Interviewer: What is the target here? Its sequence reads: MIYVKVHKRQGHICAAACDEELLGETLEEEPYCVTIKNEFFGGELVDDEDKATSALFQRSSSLNLFGERAVALAIEAGCIDPDNVVRIKGVPHAQMFAI
The binder, a 94-residue minibinder, starts out as: GSKEKKEAVKKALEEFLKYLKENGKKKDKAFYFAVKRYFKKVEKLANDLIIDLKKEDKEKAELVELLVEELDTFGGQNVNFGIKVIEYAIKVLS

Computed backbone of the complex, before any changes:
């Protein structure tokens, strides 16, 4: 399962998603350090193949994604080029901004 | 006032944008340290601006907050994402 949170501000829609087990974790490769914050990623828990989430990703202005399952869903939705996925301590990470 | 703070944030964003466009193909250790420094400057100035914006235009304040959070997740890994977030933030503050 994956966590999905929607942030809507004016016309901007940001979807933040991460694999269930990653919420609250810190990925650290000095000087890079990111925490997968509950406030930003801690939304609804959904199935890895949830069609409503796939549709959300497709209509979002930006995506912030951590983990194999969250990233795979966004790739399947056509929102992320697999060649643009990076790994931080082995965890896949992908971002998109389309404004 | 908030106009001066907007200009300070825009200037810091423009400097960060220029750095990313000029150096984003060589992701060495110095690049990642520089990204951290540029982001921290933007974050500090933006937090100061947001205090005033919440009084004047709460919806814009919340948008700026979100964009700073998105830029925080950037970290230097996806340079195109970083560039696009910064370009949009400059537009929002213009």
């Amino acid at each position: 399962m994956i966590y999905v949170k929607v942030h809507k501000r004016q016309g901007h829609i940001c979807a933040a998603a991460c694999d269930e087990e990653l919420l609250g974790e810190t990925l650290e490769e000095e000087p890079y350090c990111v925490t997968i914050k509950n406030e930003f990623f801690g939304g609804e828990l959904v199935d890895d193949e949830d069609k409503a989430t796939s549709a959300l990703f497709q209509r979002s202005s930006s995506l912030n994604l951590f983990g194999e399952r969250a990233v795979a869903l966004a790739i399947e939705a056509g929102c992320i080029d697999p060649d643009n996925v990076v790994r931080i301590k082995g965890v896949p990470h992908a971002q998109m901004f389309a404004i | 006032g908030s106009k001066e703070k907007k200009e300070a944030v825009k200037k810091a964003l423009e400097e960060f944008l220029k750095y990313l466009k000029e150096n984003g193909k060589k992701k060495d250790k110095a690049f990642y340290f520089a990204v951290k420094r540029y982001f921290k400057k933007v974050e500090k100035l933006a937090n100061d601006l947001i205090i005033d914006l919440k009084k004047e235009d709460k919806e814009k304040a919340e948008l700026v907050e979100l964009l700073v959070e998105e830029l925080d997740t950037f970290g230097g890994q996806n340079v195109n994402f970083g560039i696009k977030v910064i370009e949009y933030a400059i537009k929002v503050l213009s």

Designer: The target is a DUF424 family protein from a Thermoplasmata archaeon, and the chain shown may be only one domain of it. The label DUF marks a domain of unknown function.

Interviewer: What does its site look like?

Designer: It is mostly strand surface. The target offers histidines and an arginine (H7, R9, H12), a greasy stretch around V86, I88, F97 and I99, and polar groups on S62, N64 and Q95. The binder's third and fourth helices, and the loop between them, provide most of the contacts. The structures and the verdicts on each change are computed, with no laboratory binding measurements behind them.

Interviewer: The first trial makes K36R, E59L and F74K together. What were those residues doing?

Designer: Binder K36 grazes the target's P31, E59 packs on Q10, and F74 lightly touches Y32 and Q95. The trio is disfavored by the calculation, so the working design stays as it was. L59 still packs on Q10, but R36 and K74 find no steady partner. Trading an aromatic ring for a charged chain at 74 may contribute, though the three changes can't be separated.

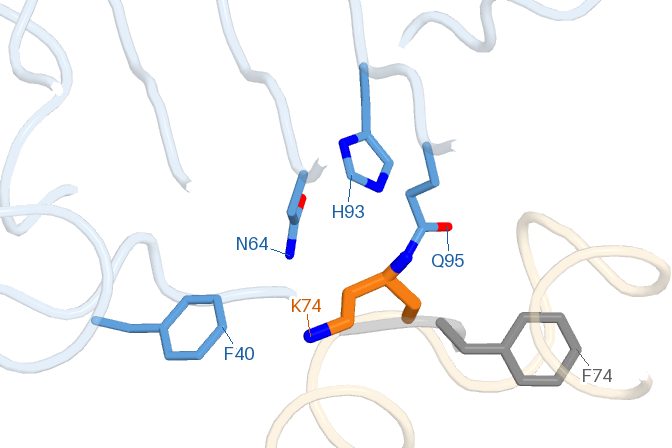
Close-up of F74K, with the old side chain in gray, the new one in orange and the target's F40, N64, H93 and Q95 in blue. Each close-up shows one of several predicted models, with close polar atoms joined by dashes; some don't hold up in repeat predictions, and the text doesn't count them.

Interviewer: Next come L63Y, T73Q and F74V.

Designer: Binder L63 packs on the target's R9, Q10 and H12. T73 packs on F40 and hydrogen-bonds to N64 and Q95, while F74 makes only light contact. This trial is expected to hurt badly, and the working design is unchanged. Y63 keeps its neighbors and V74 gains Y32 and H93, but Q73 merely brushes Q95. The lost threonine hydrogen bonds are a plausible cause, not an isolated one.

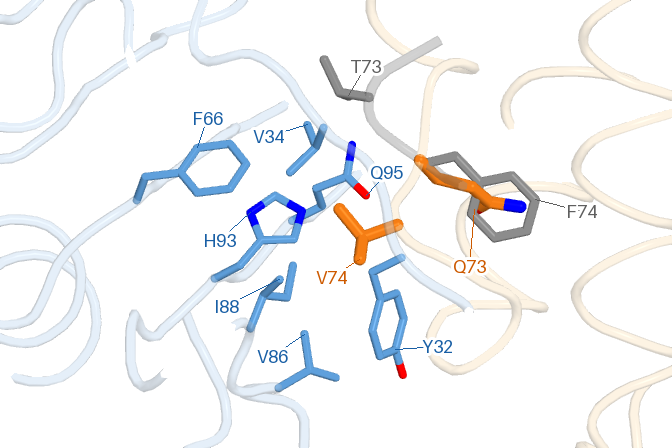
Close-up of T73Q and F74V, with the target's Y32, V34, F66, V86, I88, H93 and Q95.

Interviewer: Then L63I, L66V and V85S. What is at stake?

Designer: L63 sits as before. Binder L66 packs on the target's H7, R9, H12, C14 and F40, and V85 packs on F97. The calculation strongly disfavors the set, so nothing carries forward. I63 and V66 both lose H12, and the unchanged L67 lets go of F97, although S85 still reaches it. Valine and serine offer less greasy surface than the residues they replace, which probably weakens the packing.

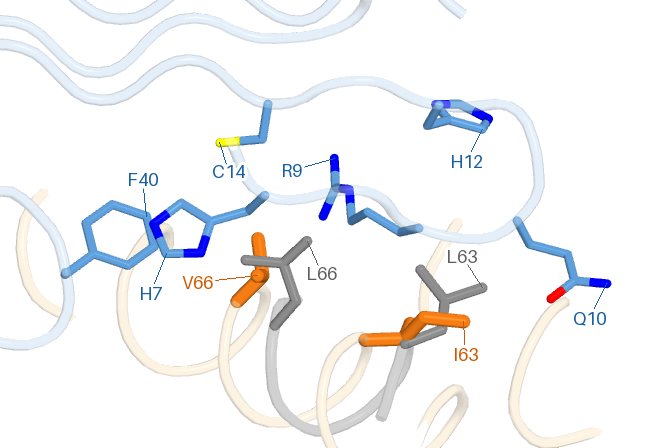
Close-up of L66V and L63I, with the target's H7, R9, Q10, H12, C14 and F40.

Interviewer: What about E62Q, F74L and F81K?

Designer: Binder E62 grazes the target's R9, F74 touches Y32 and Q95 lightly, and F81 packs on Q95, M96 and F97. Together the changes are expected to hurt a great deal, and the working design stands. Q62 packs on R9 and L74 on Q95, yet K81 loses F97. A charged lysine is likely a poor stand-in for a ring beside phenylalanine, though the blame is shared three ways.

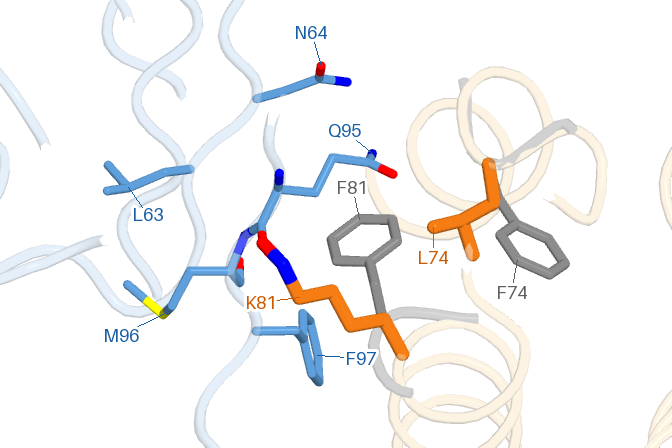
Close-up of F81K and F74L, with the target's L63, N64, Q95, M96 and F97.

Interviewer: F81 is changed alone next, to tyrosine: F81Y.

Designer: That keeps the ring and adds a hydroxyl. The calculation is indifferent, so the working design keeps F81. Y81 holds all three of the old contacts and gains a hydrogen bond to the target's N64, but binder N78 loses its bond to the backbone of Q95. The gain and the loss may cancel.

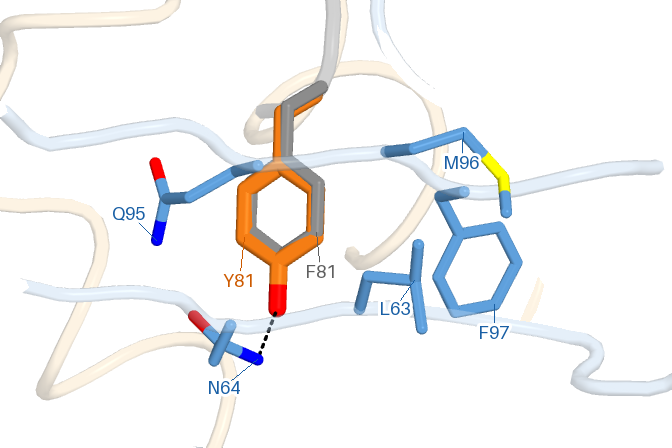
Close-up of F81Y, with the target's L63, N64, Q95, M96 and F97.

Interviewer: Q77L is also a single change. What does the glutamine touch?

Designer: Binder Q77, in the loop before the last helix, packs on the target's Y32 and V86. Leucine here is favored by the calculation, and the working design now carries L77. It packs on Y32, I88 and H93. A greasy side chain probably suits this largely nonpolar patch better than an amide does.

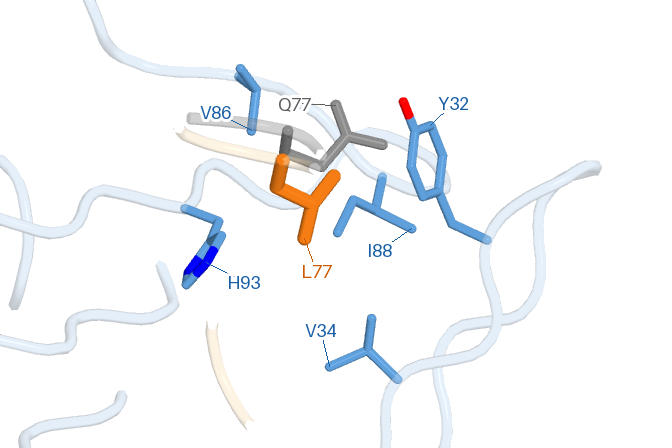
Close-up of Q77L, with the target's Y32, V34, V86, I88 and H93.

Interviewer: And D28G, on top of that?

Designer: Binder D28 is in a loop with no steady target contact. The change is predicted to make about no difference, so D28 stays. G28 only grazes the target's P31, and L77 loses H93. With so little contact to begin with, there was probably little to lose.

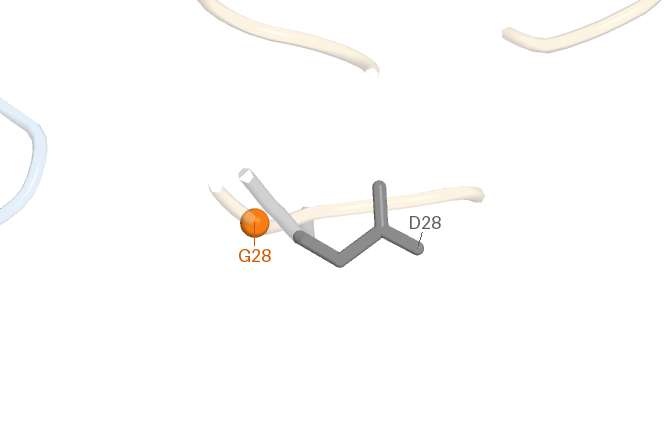
Close-up of D28G, where no target residue is close enough to be drawn.

Interviewer: The next trial is E59D, L66K and V85M.

Designer: E59 packs on the target's Q10 and V85 on F97; L66 now packs on H7 and R9. The combination is expected to hurt, and the working design is kept. D59 barely reaches Q10, M85 keeps F97, and K66 keeps R9 but loses H7. Putting a positive lysine beside a positive arginine is a likely part of the problem.

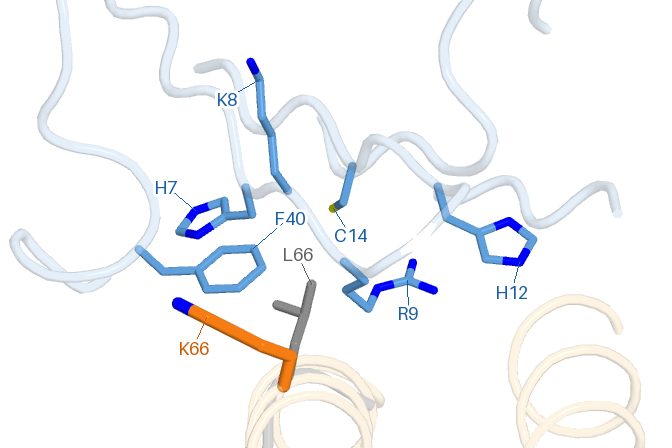
Close-up of L66K, with the target's H7, K8, R9, H12, C14 and F40.

Interviewer: D28G returns, now with G75Q and V85A.

Designer: D28 still touches nothing steadily, G75 grazes the target's Y32, and V85 packs on F97. This set is favored by the calculation, and all three changes join the working design. Q75 packs on Y32 and V34, A85 holds on to F97, and G28 remains idle. D28G made no difference alone, so the gain more likely comes from the other two, perhaps from the side chain that glycine lacked, but they aren't tested apart.

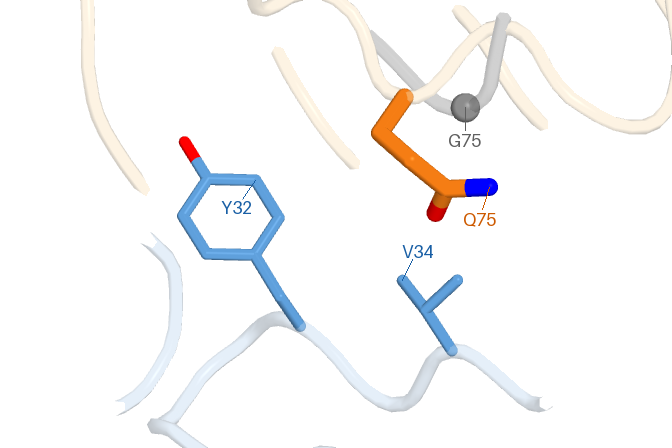
Close-up of G75Q, with the target's Y32 and V34.

Interviewer: Now E59L, E70A and A85R. What does E70 contribute?

Designer: Binder E70 hydrogen-bonds to the target's H12 and S62 and packs on C14. E59 sits against Q10, and A85 against F97. The trio is heavily disfavored, so the working design doesn't move. L59 and R85 keep their contacts, but A70 loses all of E70's, leaving only a backbone hydrogen bond to Q95. Alanine's side chain can't hydrogen-bond, which may explain much of the harm.

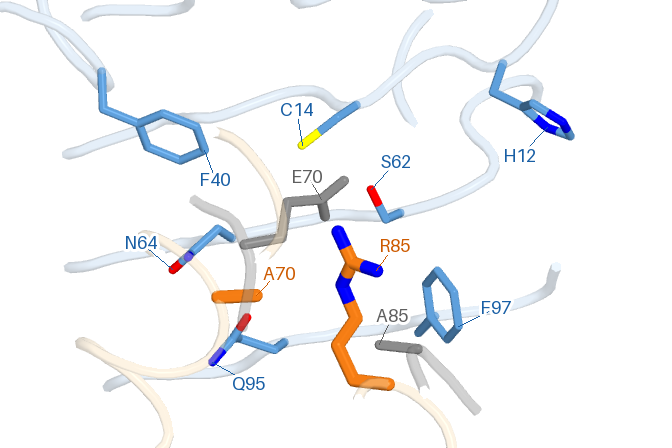
Close-up of E70A and A85R, with the target's H12, C14, F40, S62, N64, Q95 and F97.

Interviewer: L63F, Q75R and N78L come next.

Designer: Binder L63 packs on the target's R9 and H12, Q75 on Y32 and V34, and N78 brushes N84 and Q95. The calculation expects serious harm, and the working design holds. F63 keeps both contacts, R75 loses V34, and L78 packs on A94 and Q95. Nearby, L67 gives up H12 and F97. The contacts at the changed positions don't account for so large a drop.

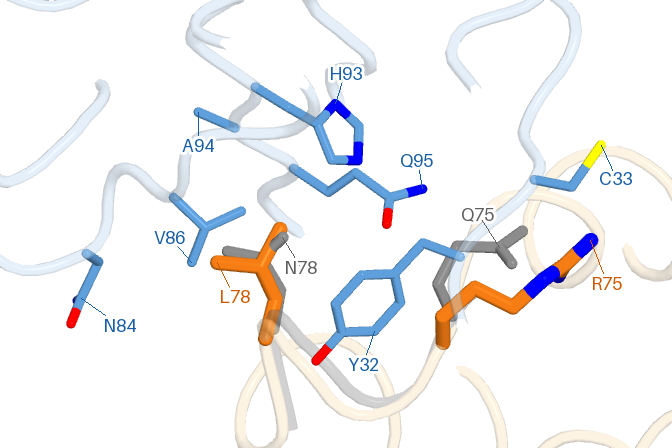
Close-up of N78L and Q75R, with the target's Y32, C33, N84, V86, H93, A94 and Q95.

Interviewer: How about Y32F, L66Q and F81P, all in the binder?

Designer: The binder's Y32 packs on the target's P31 and Y32, L66 on H7 and R9, and F81 on Q95, M96 and F97. The set is strongly disfavored and isn't carried forward. F32 changes no contacts, Q66 loses R9, and P81 retains only Q95. Proline fits poorly within a helix, so it is a reasonable suspect, though not a proven one.

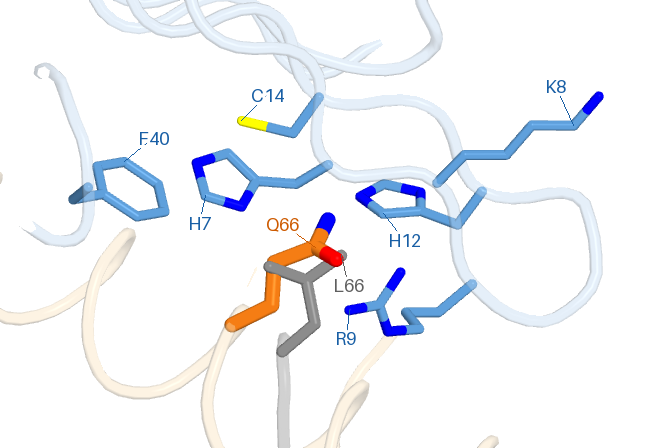
Close-up of L66Q, with the target's H7, K8, R9, H12, C14 and F40.

Interviewer: Then L63V, F81V and K84Q.

Designer: L63 and F81 are placed as before, and binder K84 packs on the target's F97. Large harm is predicted again, and the working design is retained. V63 still packs on R9 and H12, and Q84 on F97, but V81 loses M96 and F97. Valine is smaller and has no ring, so it likely covers that greasy corner less well.

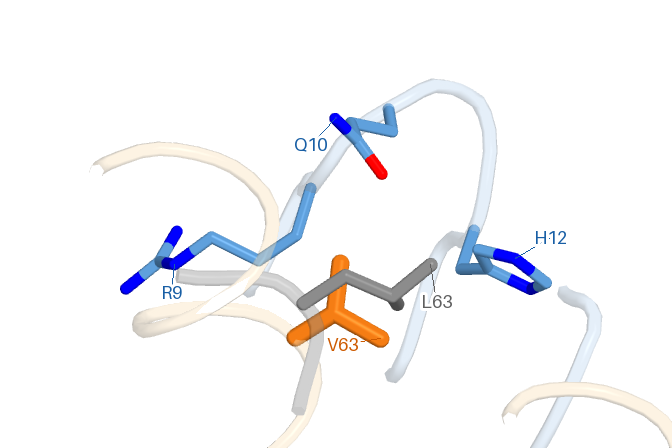
Close-up of L63V, with the target's R9, Q10 and H12.

Interviewer: E62Y stands alone. E62 only grazes R9, doesn't it?

Designer: Yes, the contact with the target's R9 is light. Even so, tyrosine is disfavored by the calculation, and E62 stays. Y62 also just grazes R9, while L67 loses H12. Removing a negative charge near an arginine may be the cost, since the direct contacts hardly change.

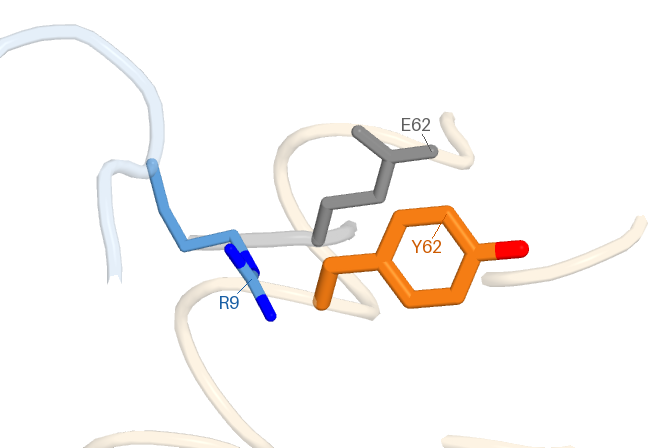
Close-up of E62Y, with the target's R9.

Interviewer: E70S puts a short polar residue at 70, with nothing else altered.

Designer: So it tests the glutamate that bonds to the target's H12 and S62. The change is expected to hurt badly, and E70 remains. S70 loses both bonds and C14, packs on F97 instead, and makes a backbone hydrogen bond to Q95. Serine is shorter and uncharged, so it probably can't replace glutamate here.

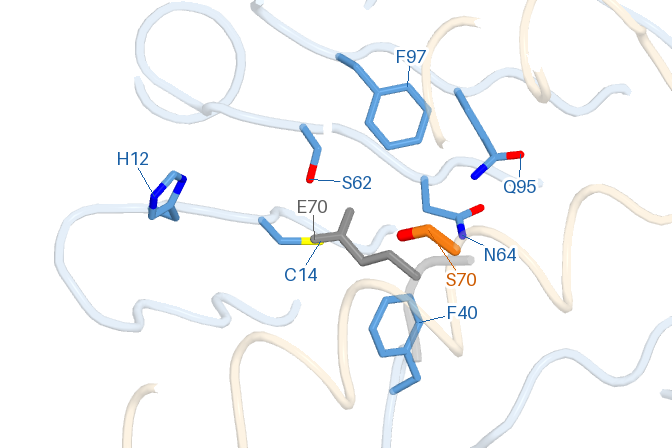
Close-up of E70S, with the target's H12, C14, F40, S62, N64, Q95 and F97.

Interviewer: F81Y is tried again, now on the updated working design.

Designer: F81 still packs on the target's Q95, M96 and F97. This time tyrosine is disfavored, and F81 is kept. Y81 holds the same three contacts but no longer bonds to N64, and Q75 loses Y32 and V34. An added hydroxyl with no partner may be a burden beside greasy neighbors.

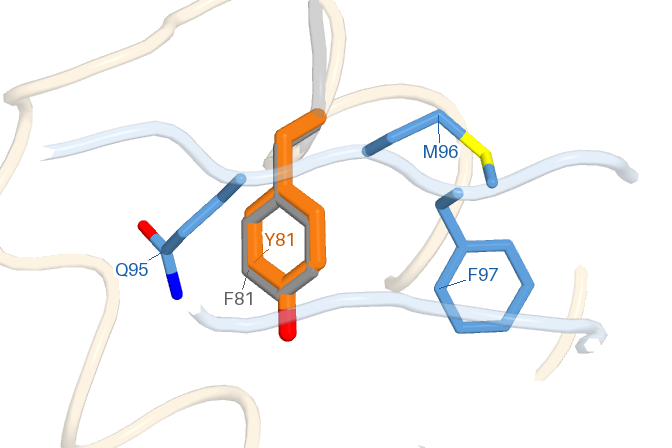
Close-up of F81Y on the updated design, with the target's Q95, M96 and F97.

Interviewer: E59I, E70V and N78T?

Designer: E59 packs on the target's Q10, E70 holds H12, S62 and C14, and N78 brushes N84 and Q95. Together these are heavily disfavored, and the working design is unchanged. I59 barely meets Q10 and V70 packs only on F97, though T78 hydrogen-bonds to Q95. Valine's side chain can't hydrogen-bond, a likely but unisolated cause.

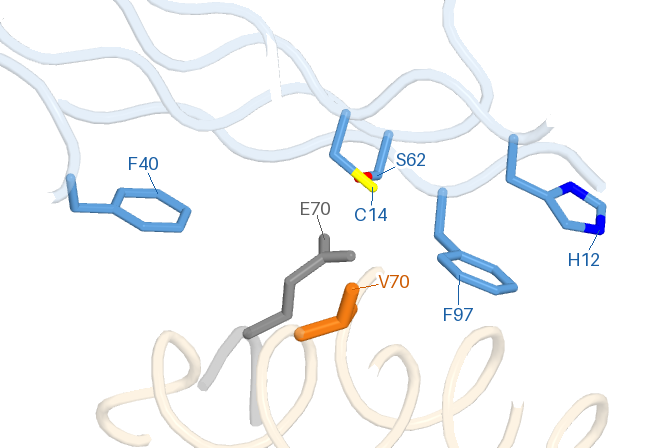
Close-up of E70V, with the target's H12, C14, F40, S62 and F97.

Interviewer: E62R reverses the charge next to R9.

Designer: The old glutamate grazes that target arginine. Reversal is predicted to do great harm, so E62 stays. R62 finds no steady contact, and L67 loses H12. Two positive charges repel, which fits the result.

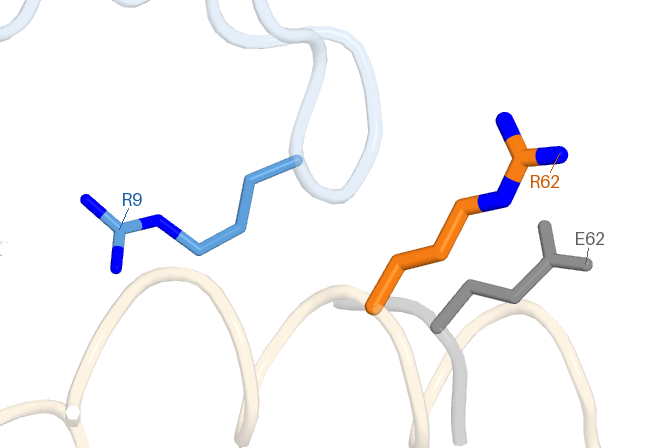
Close-up of E62R, with the target's R9.

Interviewer: And E59D, E70R and A85L?

Designer: E59 meets the target's Q10, E70 bonds to H12 and S62, and A85 packs on F97. The calculation strongly disfavors the trio, and the working design stands. D59 and L85 keep their contacts. R70 bonds to Q95 and packs on C14 and N64 but loses H12 and S62. Swapping negative for positive at 70 probably costs the most, though the test is shared.

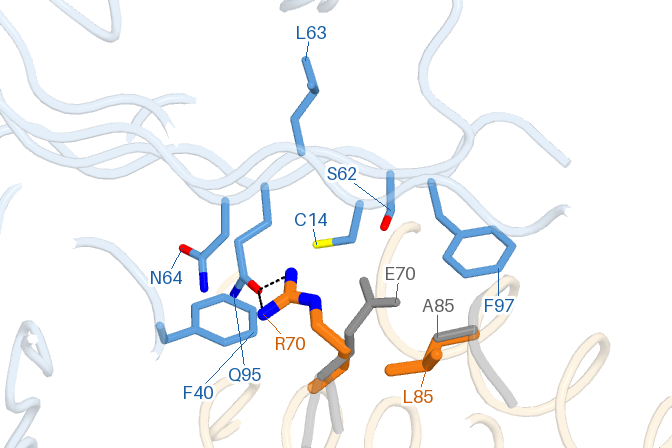
Close-up of E70R and A85L, with the target's C14, F40, S62, L63, N64, Q95 and F97.

Interviewer: Which design comes out best overall?

Designer: The one carrying D28G/G75Q/Q77L/V85A, which is predicted to be far better than the start. Its sequence is: GSKEKKEAVKKALEEFLKYLKENGKKKGKAFYFAVKRYFKKVEKLANDLIIDLKKEDKEKAELVELLVEELDTFQGLNVNFGIKAIEYAIKVLS

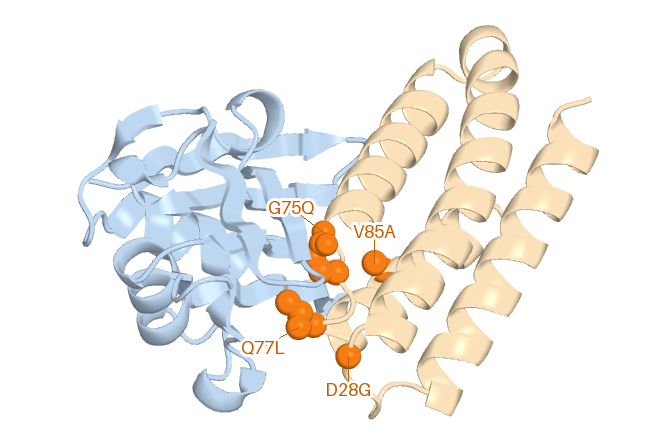
The whole final complex, with the target in pale blue, the binder in pale orange and the side chains that differ from the start as orange spheres.

Interviewer: So what does this target want from a binder?

Designer: The predictions favor a glutamate at 70, facing the target's H12 and S62. Serine alone is expected to hurt badly there, and alanine, valine and arginine all sit in disfavored sets. They also favor a negative charge at 62, near R9, where tyrosine hurts and arginine hurts more.

At 81, by Q95, M96 and F97, phenylalanine is the safest choice. Tyrosine ranges from neutral to harmful, and lysine, proline and valine appear only in losing sets. At 77, leucine beats glutamine against Y32 and the greasy residues near it.

Other lessons are softer. Glutamine at 75 and alanine at 85 arrived together in a favored set, so their shares are unknown. Leucines at 63 and 66 and threonine at 73 were replaced only within disfavored groups, so keeping them is the cautious reading. The thing to avoid most is added positive charge facing R9, or anything at 70 that gives up the bonds to H12 and S62.